Shaping a nanobody against ribosomal protein bL17

The site on large ribosomal subunit protein bL17 from Borreliella burgdorferi posed a problem of mixed chemistry. Its strands carried isoleucine and leucine side chains among lysines, arginines, a glutamate and a serine. A binder had to cover the greasy patches without stranding their polar neighbours away from water.

The target sequence was: MKTKLGFNRLSRKSSHRRALLKNMVISFFKHEKISSTKTKLFEVKRFAERLITRAKVDTVHNRRELSKFIHDKHILNKLFTKISPVFRQRSGGYTRMIKLGKRYGDAAEMAILELVEKPLKVE

The starting nanobody was: EVQLVESGGGLVQPGRSLTLSCAASGFTVDDYVMGWYRQAPGKQRELVAAIYEDIIIYADSVKGRFTISRDNAKNSIYLQMNSLRPEDTALYYCAAVDRYRPQQWYWGQGTQVTVSS

Modelled complex:
Amino acid sequence: MKTKLGFNRLSRKSSHRRALLKNMVISFFKHEKISSTKTKLFEVKRFAERLITRAKVDTVHNRRELSKFIHDKHILNKLFTKISPVFRQRSGGYTRMIKLGKRYGDAAEMAILELVEKPLKVE
Amino acid sequence: EVQLVESGGGLVQPGRSLTLSCAASGFTVDDYVMGWYRQAPGKQRELVAAIYEDIIIYADSVKGRFTISRDNAKNSIYLQMNSLRPEDTALYYCAAVDRYRPQQWYWGQGTQVTVSS
């Protein structure tokens, strides 16, 4: 019984971490920049850049595949129609991290992650 | 040439307030990541607050007591420090970094804040 409960907790914690990463990535695409700890932003950067690369080709198949990661339909559309198009001439390097150093009372290093180009304007 | 000039430090009693100012030249404060850092004796320089476009960051120990602000007309940033505590005693630095050259930091000379009875 207790071994089963411990297993369930570990499984839910892993699922919780994936949900937090997805929400951070959605927030990043929504606001085009985000601040957090450097460690969290490194994960966001890696994941967001993969999504930008895949979203360069706007097809029904690609929208279905990426909808598994971006559950917000408005942000998914922004990724395909406003964000990825400005990066068609790049093969990577879509984001920039600005490291801000450690904050007092918390050893975690802070940073800002932003898109290197501004998305197309919403019409 | 980039220059940052801090002012407003001093000796104050616990619970009192100070406002630090940082006047910038050679760049527009709105275009850079601007921040306040502090270094207490024997400790490393640490982030207190930063401002970049619509992002504002505070260290947890100063949230609700300190406010960073930007005045583009005066090309300056400020740190309003309320409810000062002895542990806020440090040399306070204004800092700037160009997002296109994030390894290139510009620093002021620092202004001393001492909170003591």

Residues were numbered sequentially along each chain, not by an antibody scheme. All structures and outcomes were computed predictions, untested by experiment. Each round altered the working design, meaning the best variant up to that point.

Round 1 tried A50M, and its predicted effect was to improve binding slightly. In the binder's CDR2, Ala50 had only grazed target Leu100, whereas methionine reached both Leu100 and Ile112, plausibly covering more hydrophobic surface. The substitution was kept.

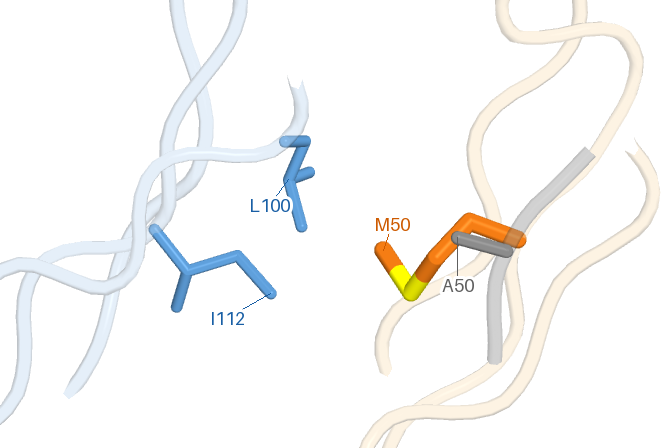
A50M is shown with the old side chain gray, the new one orange, and target Leu100 and Ile112 blue. The close-ups each come from a single predicted structure, whose polar contacts are dashed; the text follows the consensus of the predictions, so the two can differ.

After Y100E in round 2, predicted affinity stood below that of the working design. In CDR3, the binder traded tyrosine packing against target Arg96 for a salt bridge to it. Exposed charge pairs often barely repay the cost of shedding water, which may explain the loss. Tyrosine stayed.

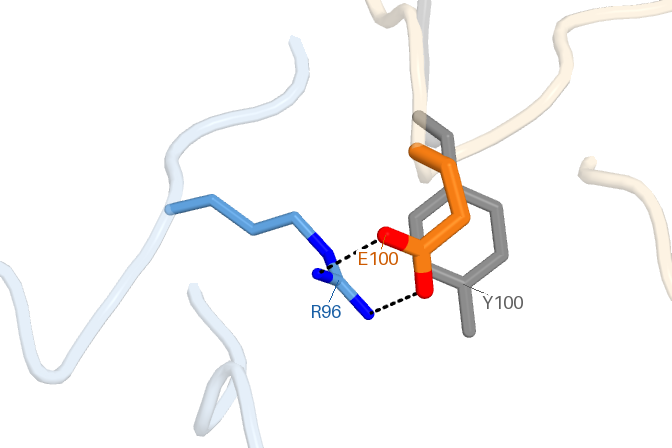
Y100E is shown beside target Arg96.

With I55L, I57T and Y100H in round 3, modelled binding appeared enhanced. In CDR2, Leu55 kept isoleucine's contacts with target Lys33 and Ile34 and added Ser35 and Ile112. Binder Thr57 hydrogen-bonded to target Ser35, where isoleucine had merely packed, while binder His100 only brushed target Arg96. All three were carried forward, their contributions unresolved by this round.

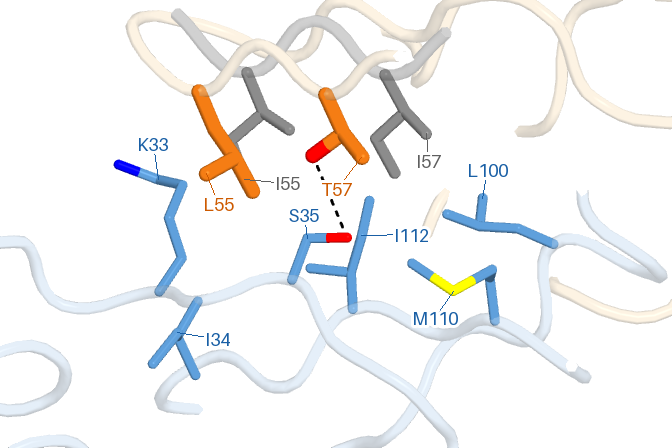
I55L and I57T are shown near target Lys33, Ile34, Ser35 and Ile112.

With E53D in round 4, affinity was expected to stay put. The shorter CDR2 acid preserved both packing and a salt bridge with target Lys33, suggesting that either length served. The working design retained Glu53.

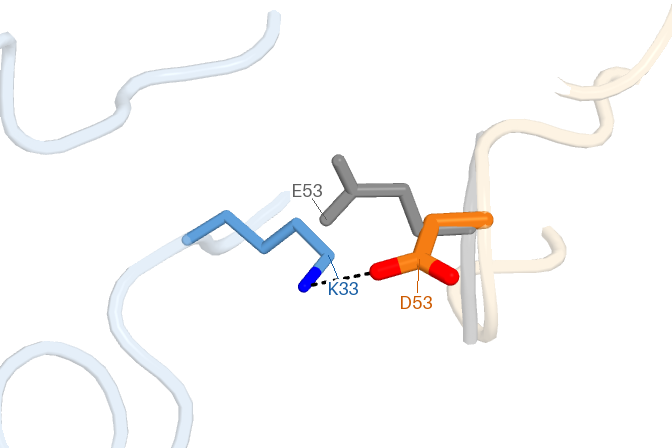
E53D is shown beside target Lys33.

Round 5's M50A variant was predicted to be about as good a binder as the working design. Alanine lost target Ile112 and scarcely reached Leu100, but binder Asp60 gained a salt bridge to target Arg103, perhaps compensating. Met50 stayed, though its advantage looked marginal.

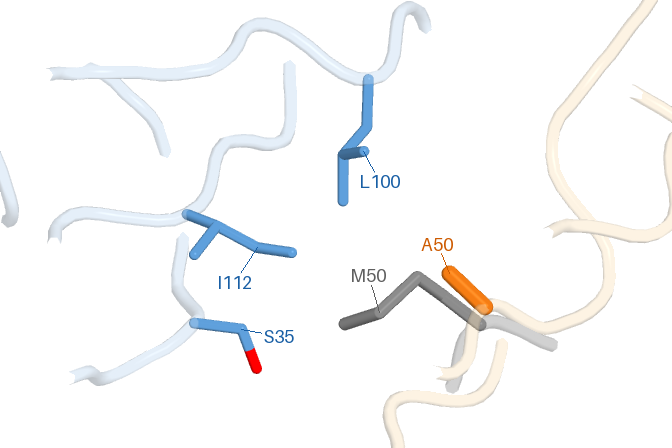
M50A is shown with target Ser35, Leu100 and Ile112.

In round 6, M50A, T57I and H100Y together appeared to impair modelled binding. The binder's Ala50 made no lasting contact, its Ile57 replaced the hydrogen bond to target Ser35 with packing, and its Tyr100 again lay against target Arg96. None could be blamed individually, and the set was dropped.

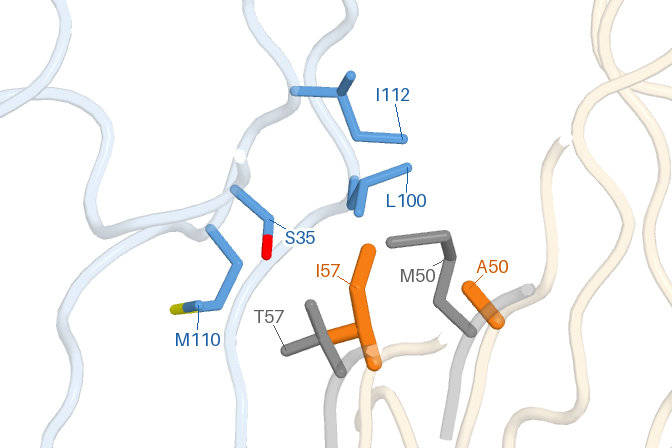
T57I and M50A are shown with target Ser35, Leu100, Met110 and Ile112.

Round 7 tried T57I alone, and its predicted effect was to reduce binding sharply. Isoleucine rested against target Ser35 and Ile112 but had no hydroxyl to offer the serine. A polar partner apparently mattered more here than added hydrophobic contact, and Thr57 stayed.

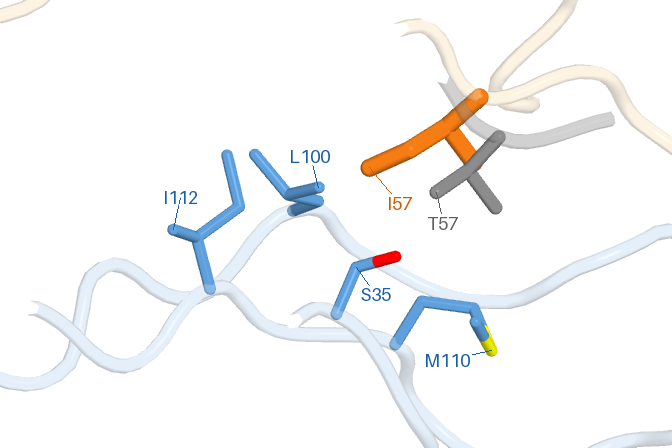
T57I is shown with target Ser35, Leu100, Met110 and Ile112.

After L55H in round 8, computed affinity stood far below that of the working design. Histidine hydrogen-bonded to target Ser35 but lost leucine's contact with Ile112, and binder Val33 lost its packing too. The polar ring probably suited this partly greasy spot poorly, and it was rejected.

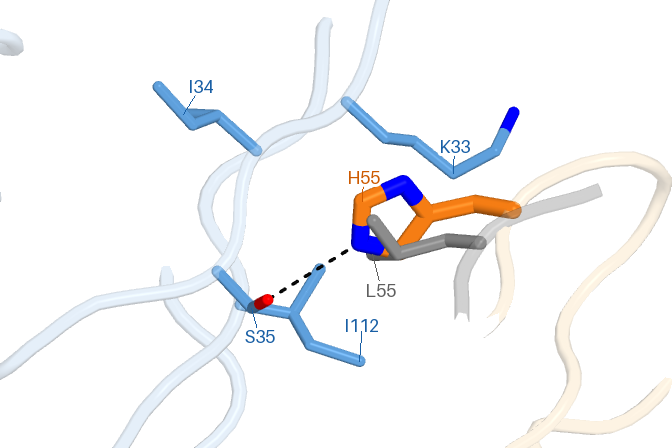
L55H is shown with target Lys33, Ile34, Ser35 and Ile112.

With V33W, R99W and H100L in round 9, predicted binding appeared greatly diminished. Previously, CDR1's Val33 had nestled against target Ile98 and Ile112, while CDR3's Arg99 had paired with target Glu114 and its His100 had skimmed target Arg96. The variant could not be placed reliably, so crowding and a lost salt bridge were only guesses. It was discarded.

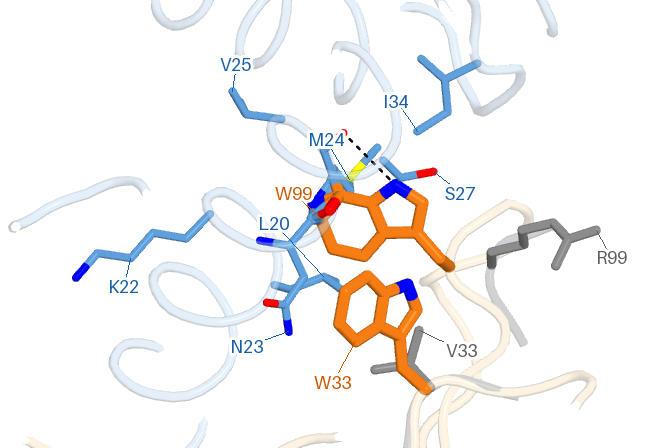
R99W and V33W are shown near target Lys22, Asn23 and Met24, with the old binder overlaid on the new pose.

Given L55D, T57Y and R99L in round 10, affinity was expected to fall steeply. These replaced the leucine covering target Ile34 and Ile112, the threonine bonded to Ser35, and the arginine paired with Glu114. No trustworthy arrangement emerged to show which loss mattered, and none was kept.

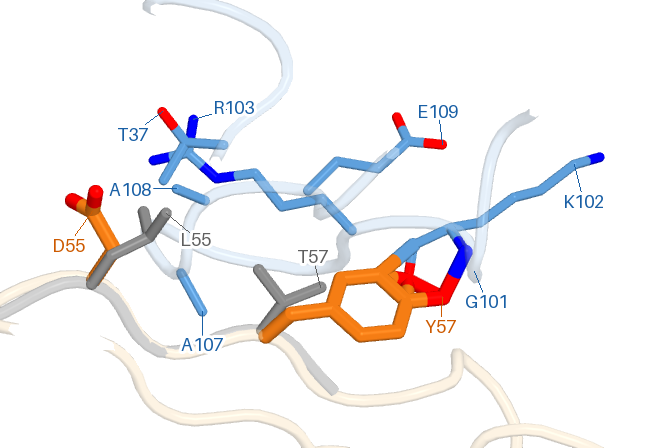
T57Y and L55D are shown near target Gly101, Lys102 and Arg103, with the old binder overlaid on the new pose.

Round 11's variant, carrying V33M, A59V and P102Y, was a far worse predicted binder than the working design. Binder Met33 kept target Ile98 but exchanged Ile112 for Leu100. Binder Val59 lost alanine's packing against target Tyr104, and Tyr102 in CDR3 lost proline's faint touch on target Ile98. Extra bulk may have disturbed the fit, and all three were dropped.

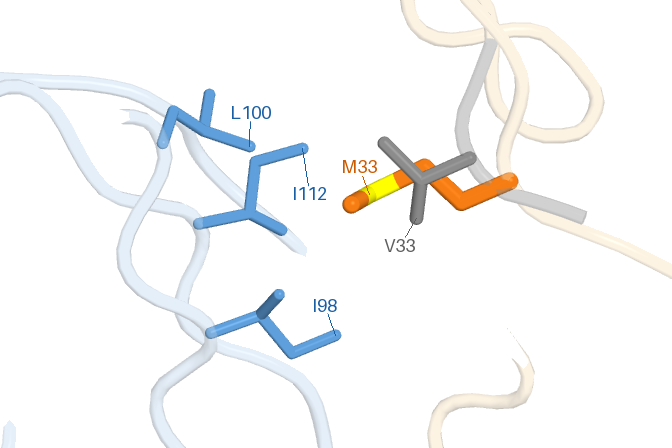
V33M is shown with target Ile98, Leu100 and Ile112.

In round 12, M50A, I56L and H100Y appeared to weaken computed binding. The binder's Ala50 held target Leu100 but not Ile112, its Leu56 newly grazed target Ser35, and its Tyr100 leaned on target Arg96. These contacts pointed to no single cause, and the working design stood.

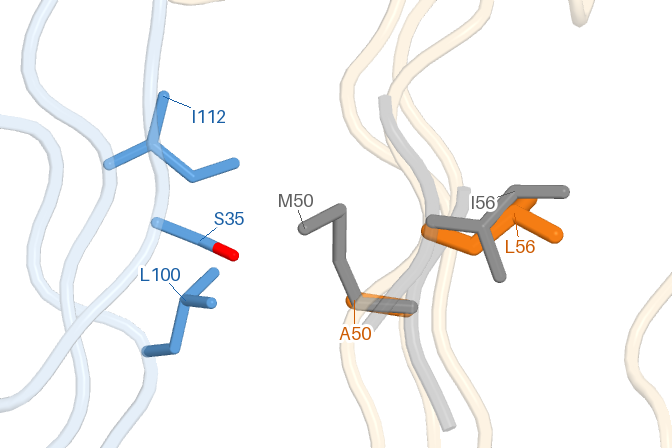
M50A and I56L are shown with target Ser35, Leu100 and Ile112.

Round 13 combined Y32W, M50A and T57I, whose predicted effect was to reduce binding. Neither aromatic residue at CDR1 position 32 engaged the target steadily, nor did binder Ala50. Losing the hydrogen bond to target Ser35 was a likely contributor, given round 7, although the contacts did not explain the milder penalty here. The set was rejected.

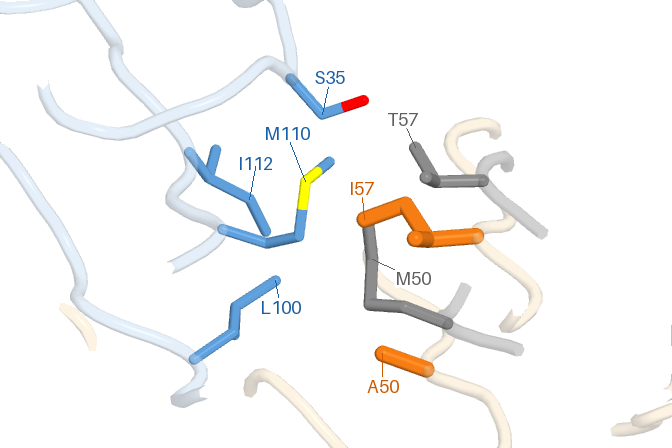
T57I and M50A are shown near target Ser35, Leu100, Met110 and Ile112.

After A59Q in round 14, predicted affinity stood below that of the working design. Glutamine at this CDR2 position still met target Tyr104, but framework Arg38 lost its hydrogen bond and packing with that tyrosine. The longer side chain may have unsettled its neighbours, and Ala59 stayed.

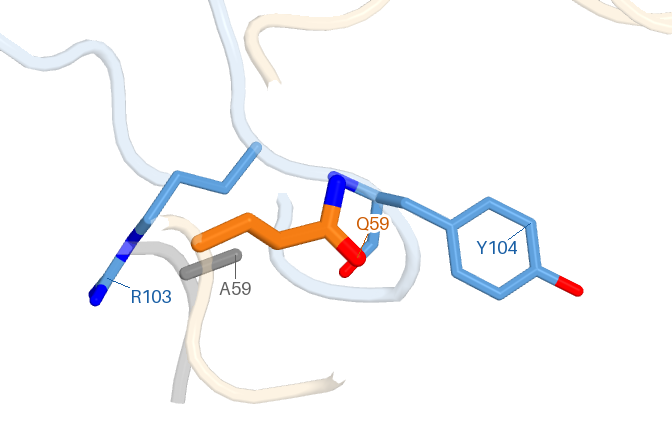
A59Q is shown with target Arg103 and Tyr104.

With E53W in round 15, modelled binding appeared much diminished. Tryptophan still lay against target Lys33 but could not form glutamate's salt bridge. Since aspartate had been tolerated, negative charge seemed important here, though bulk may also have hurt. Glu53 was retained.

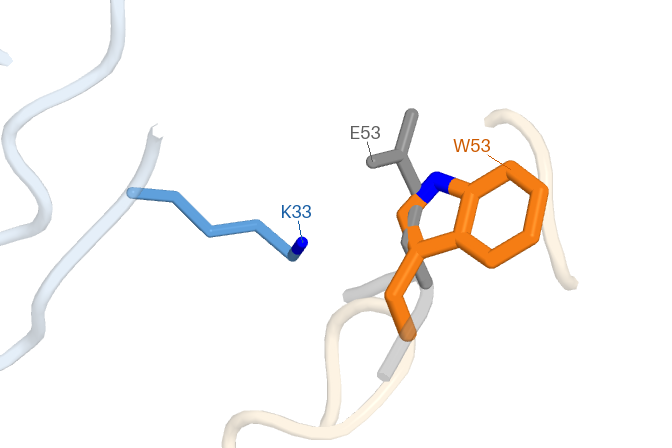
E53W is shown beside target Lys33.

Given V97I in round 16, affinity was expected to increase. Valine in CDR3 had just brushed target Ile98, and isoleucine extended that light contact to Lys99 and Leu100. Binder Gln103 also settled against target Lys99 and hydrogen-bonded to its backbone, so the benefit may have been partly indirect. Ile97 joined the working design.

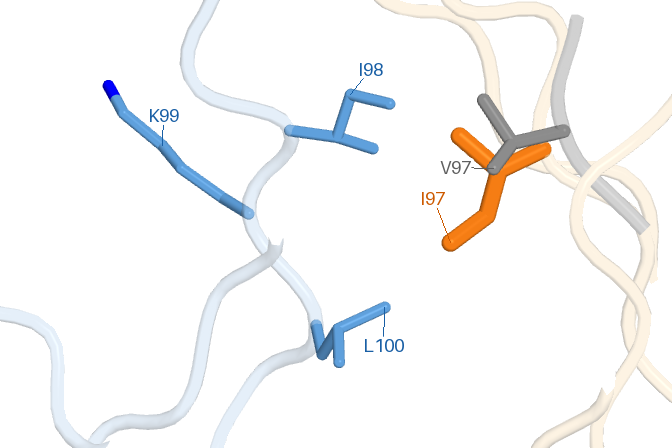
V97I is shown with target Ile98, Lys99 and Leu100.

Round 17's variant, carrying Y58D, A59D and I97T, was a far poorer predicted binder than the working design. The binder's new aspartates both lost contact with target Arg103 despite its opposite charge, and its Thr97 grazed only target Ile98. Placing acids near a basic residue evidently did not guarantee a salt bridge. The set was discarded.

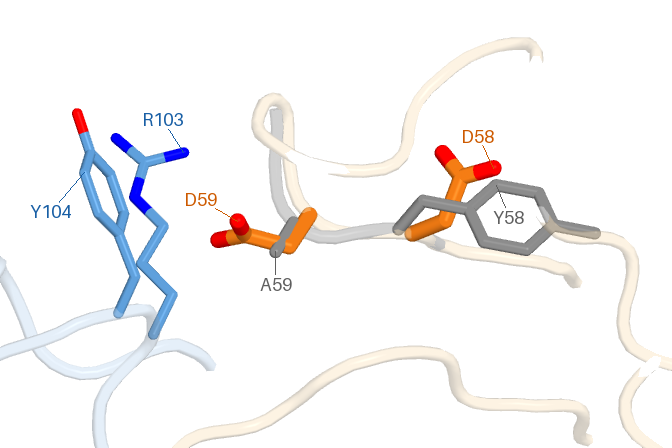
A59D and Y58D are shown with target Arg103 and Tyr104.

In round 18, M50L appeared to have essentially no effect on predicted binding. Leucine covered target Leu100 and Ile112 as methionine had, consistent with a tolerant hydrophobic position. Met50 remained.

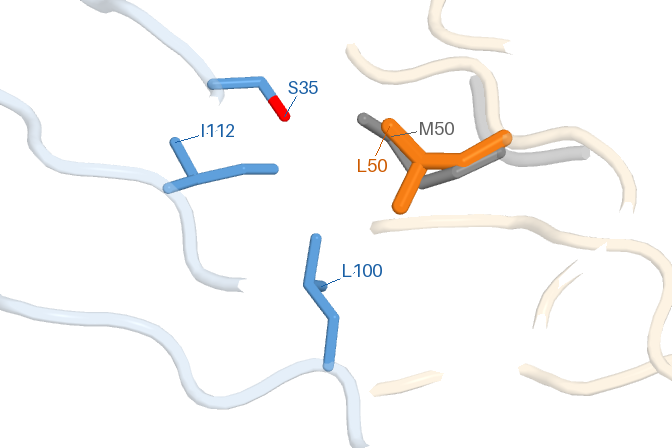
M50L is shown with target Ser35, Leu100 and Ile112.

The best design overall came from round 16. It carried A50M, I55L, I57T, V97I and Y100H, and was predicted to bind far better than the starting nanobody, with a confidently modelled interface.

Its sequence was: EVQLVESGGGLVQPGRSLTLSCAASGFTVDDYVMGWYRQAPGKQRELVAMIYEDLITYADSVKGRFTISRDNAKNSIYLQMNSLRPEDTALYYCAAIDRHRPQQWYWGQGTQVTVSS

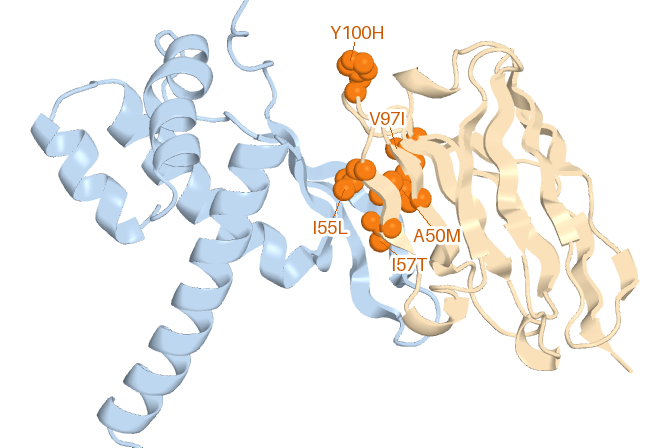
The final complex is shown with the target pale blue, the binder pale orange, and side chains that differ from the start as orange spheres.

Taken together, the predictions favored a CDR2 matched closely to the target's mixed surface: an acid at binder position 53 for target Lys33, leucine at 55 for target Ile34 and Ile112, and threonine at 57 for target Ser35. They also preferred isoleucine to valine at binder position 97 and a small alanine at 59, while position 50 accepted methionine, leucine or, at little cost, alanine. Support for binder Val33, Arg99 and His100 was less direct, coming only from combined substitutions.

The modelled interface also rested on binder residues that were never varied: Tyr52 and Asp54 around target Lys33, Tyr37 and Trp105 on target Leu100, and Arg38, Glu46 and Leu47 along target Lys102 to Tyr104. The predictions favored keeping this foundation while avoiding, in the binder, tryptophan at 53, histidine at 55, isoleucine at 57, larger side chains at 59 and glutamate at 100.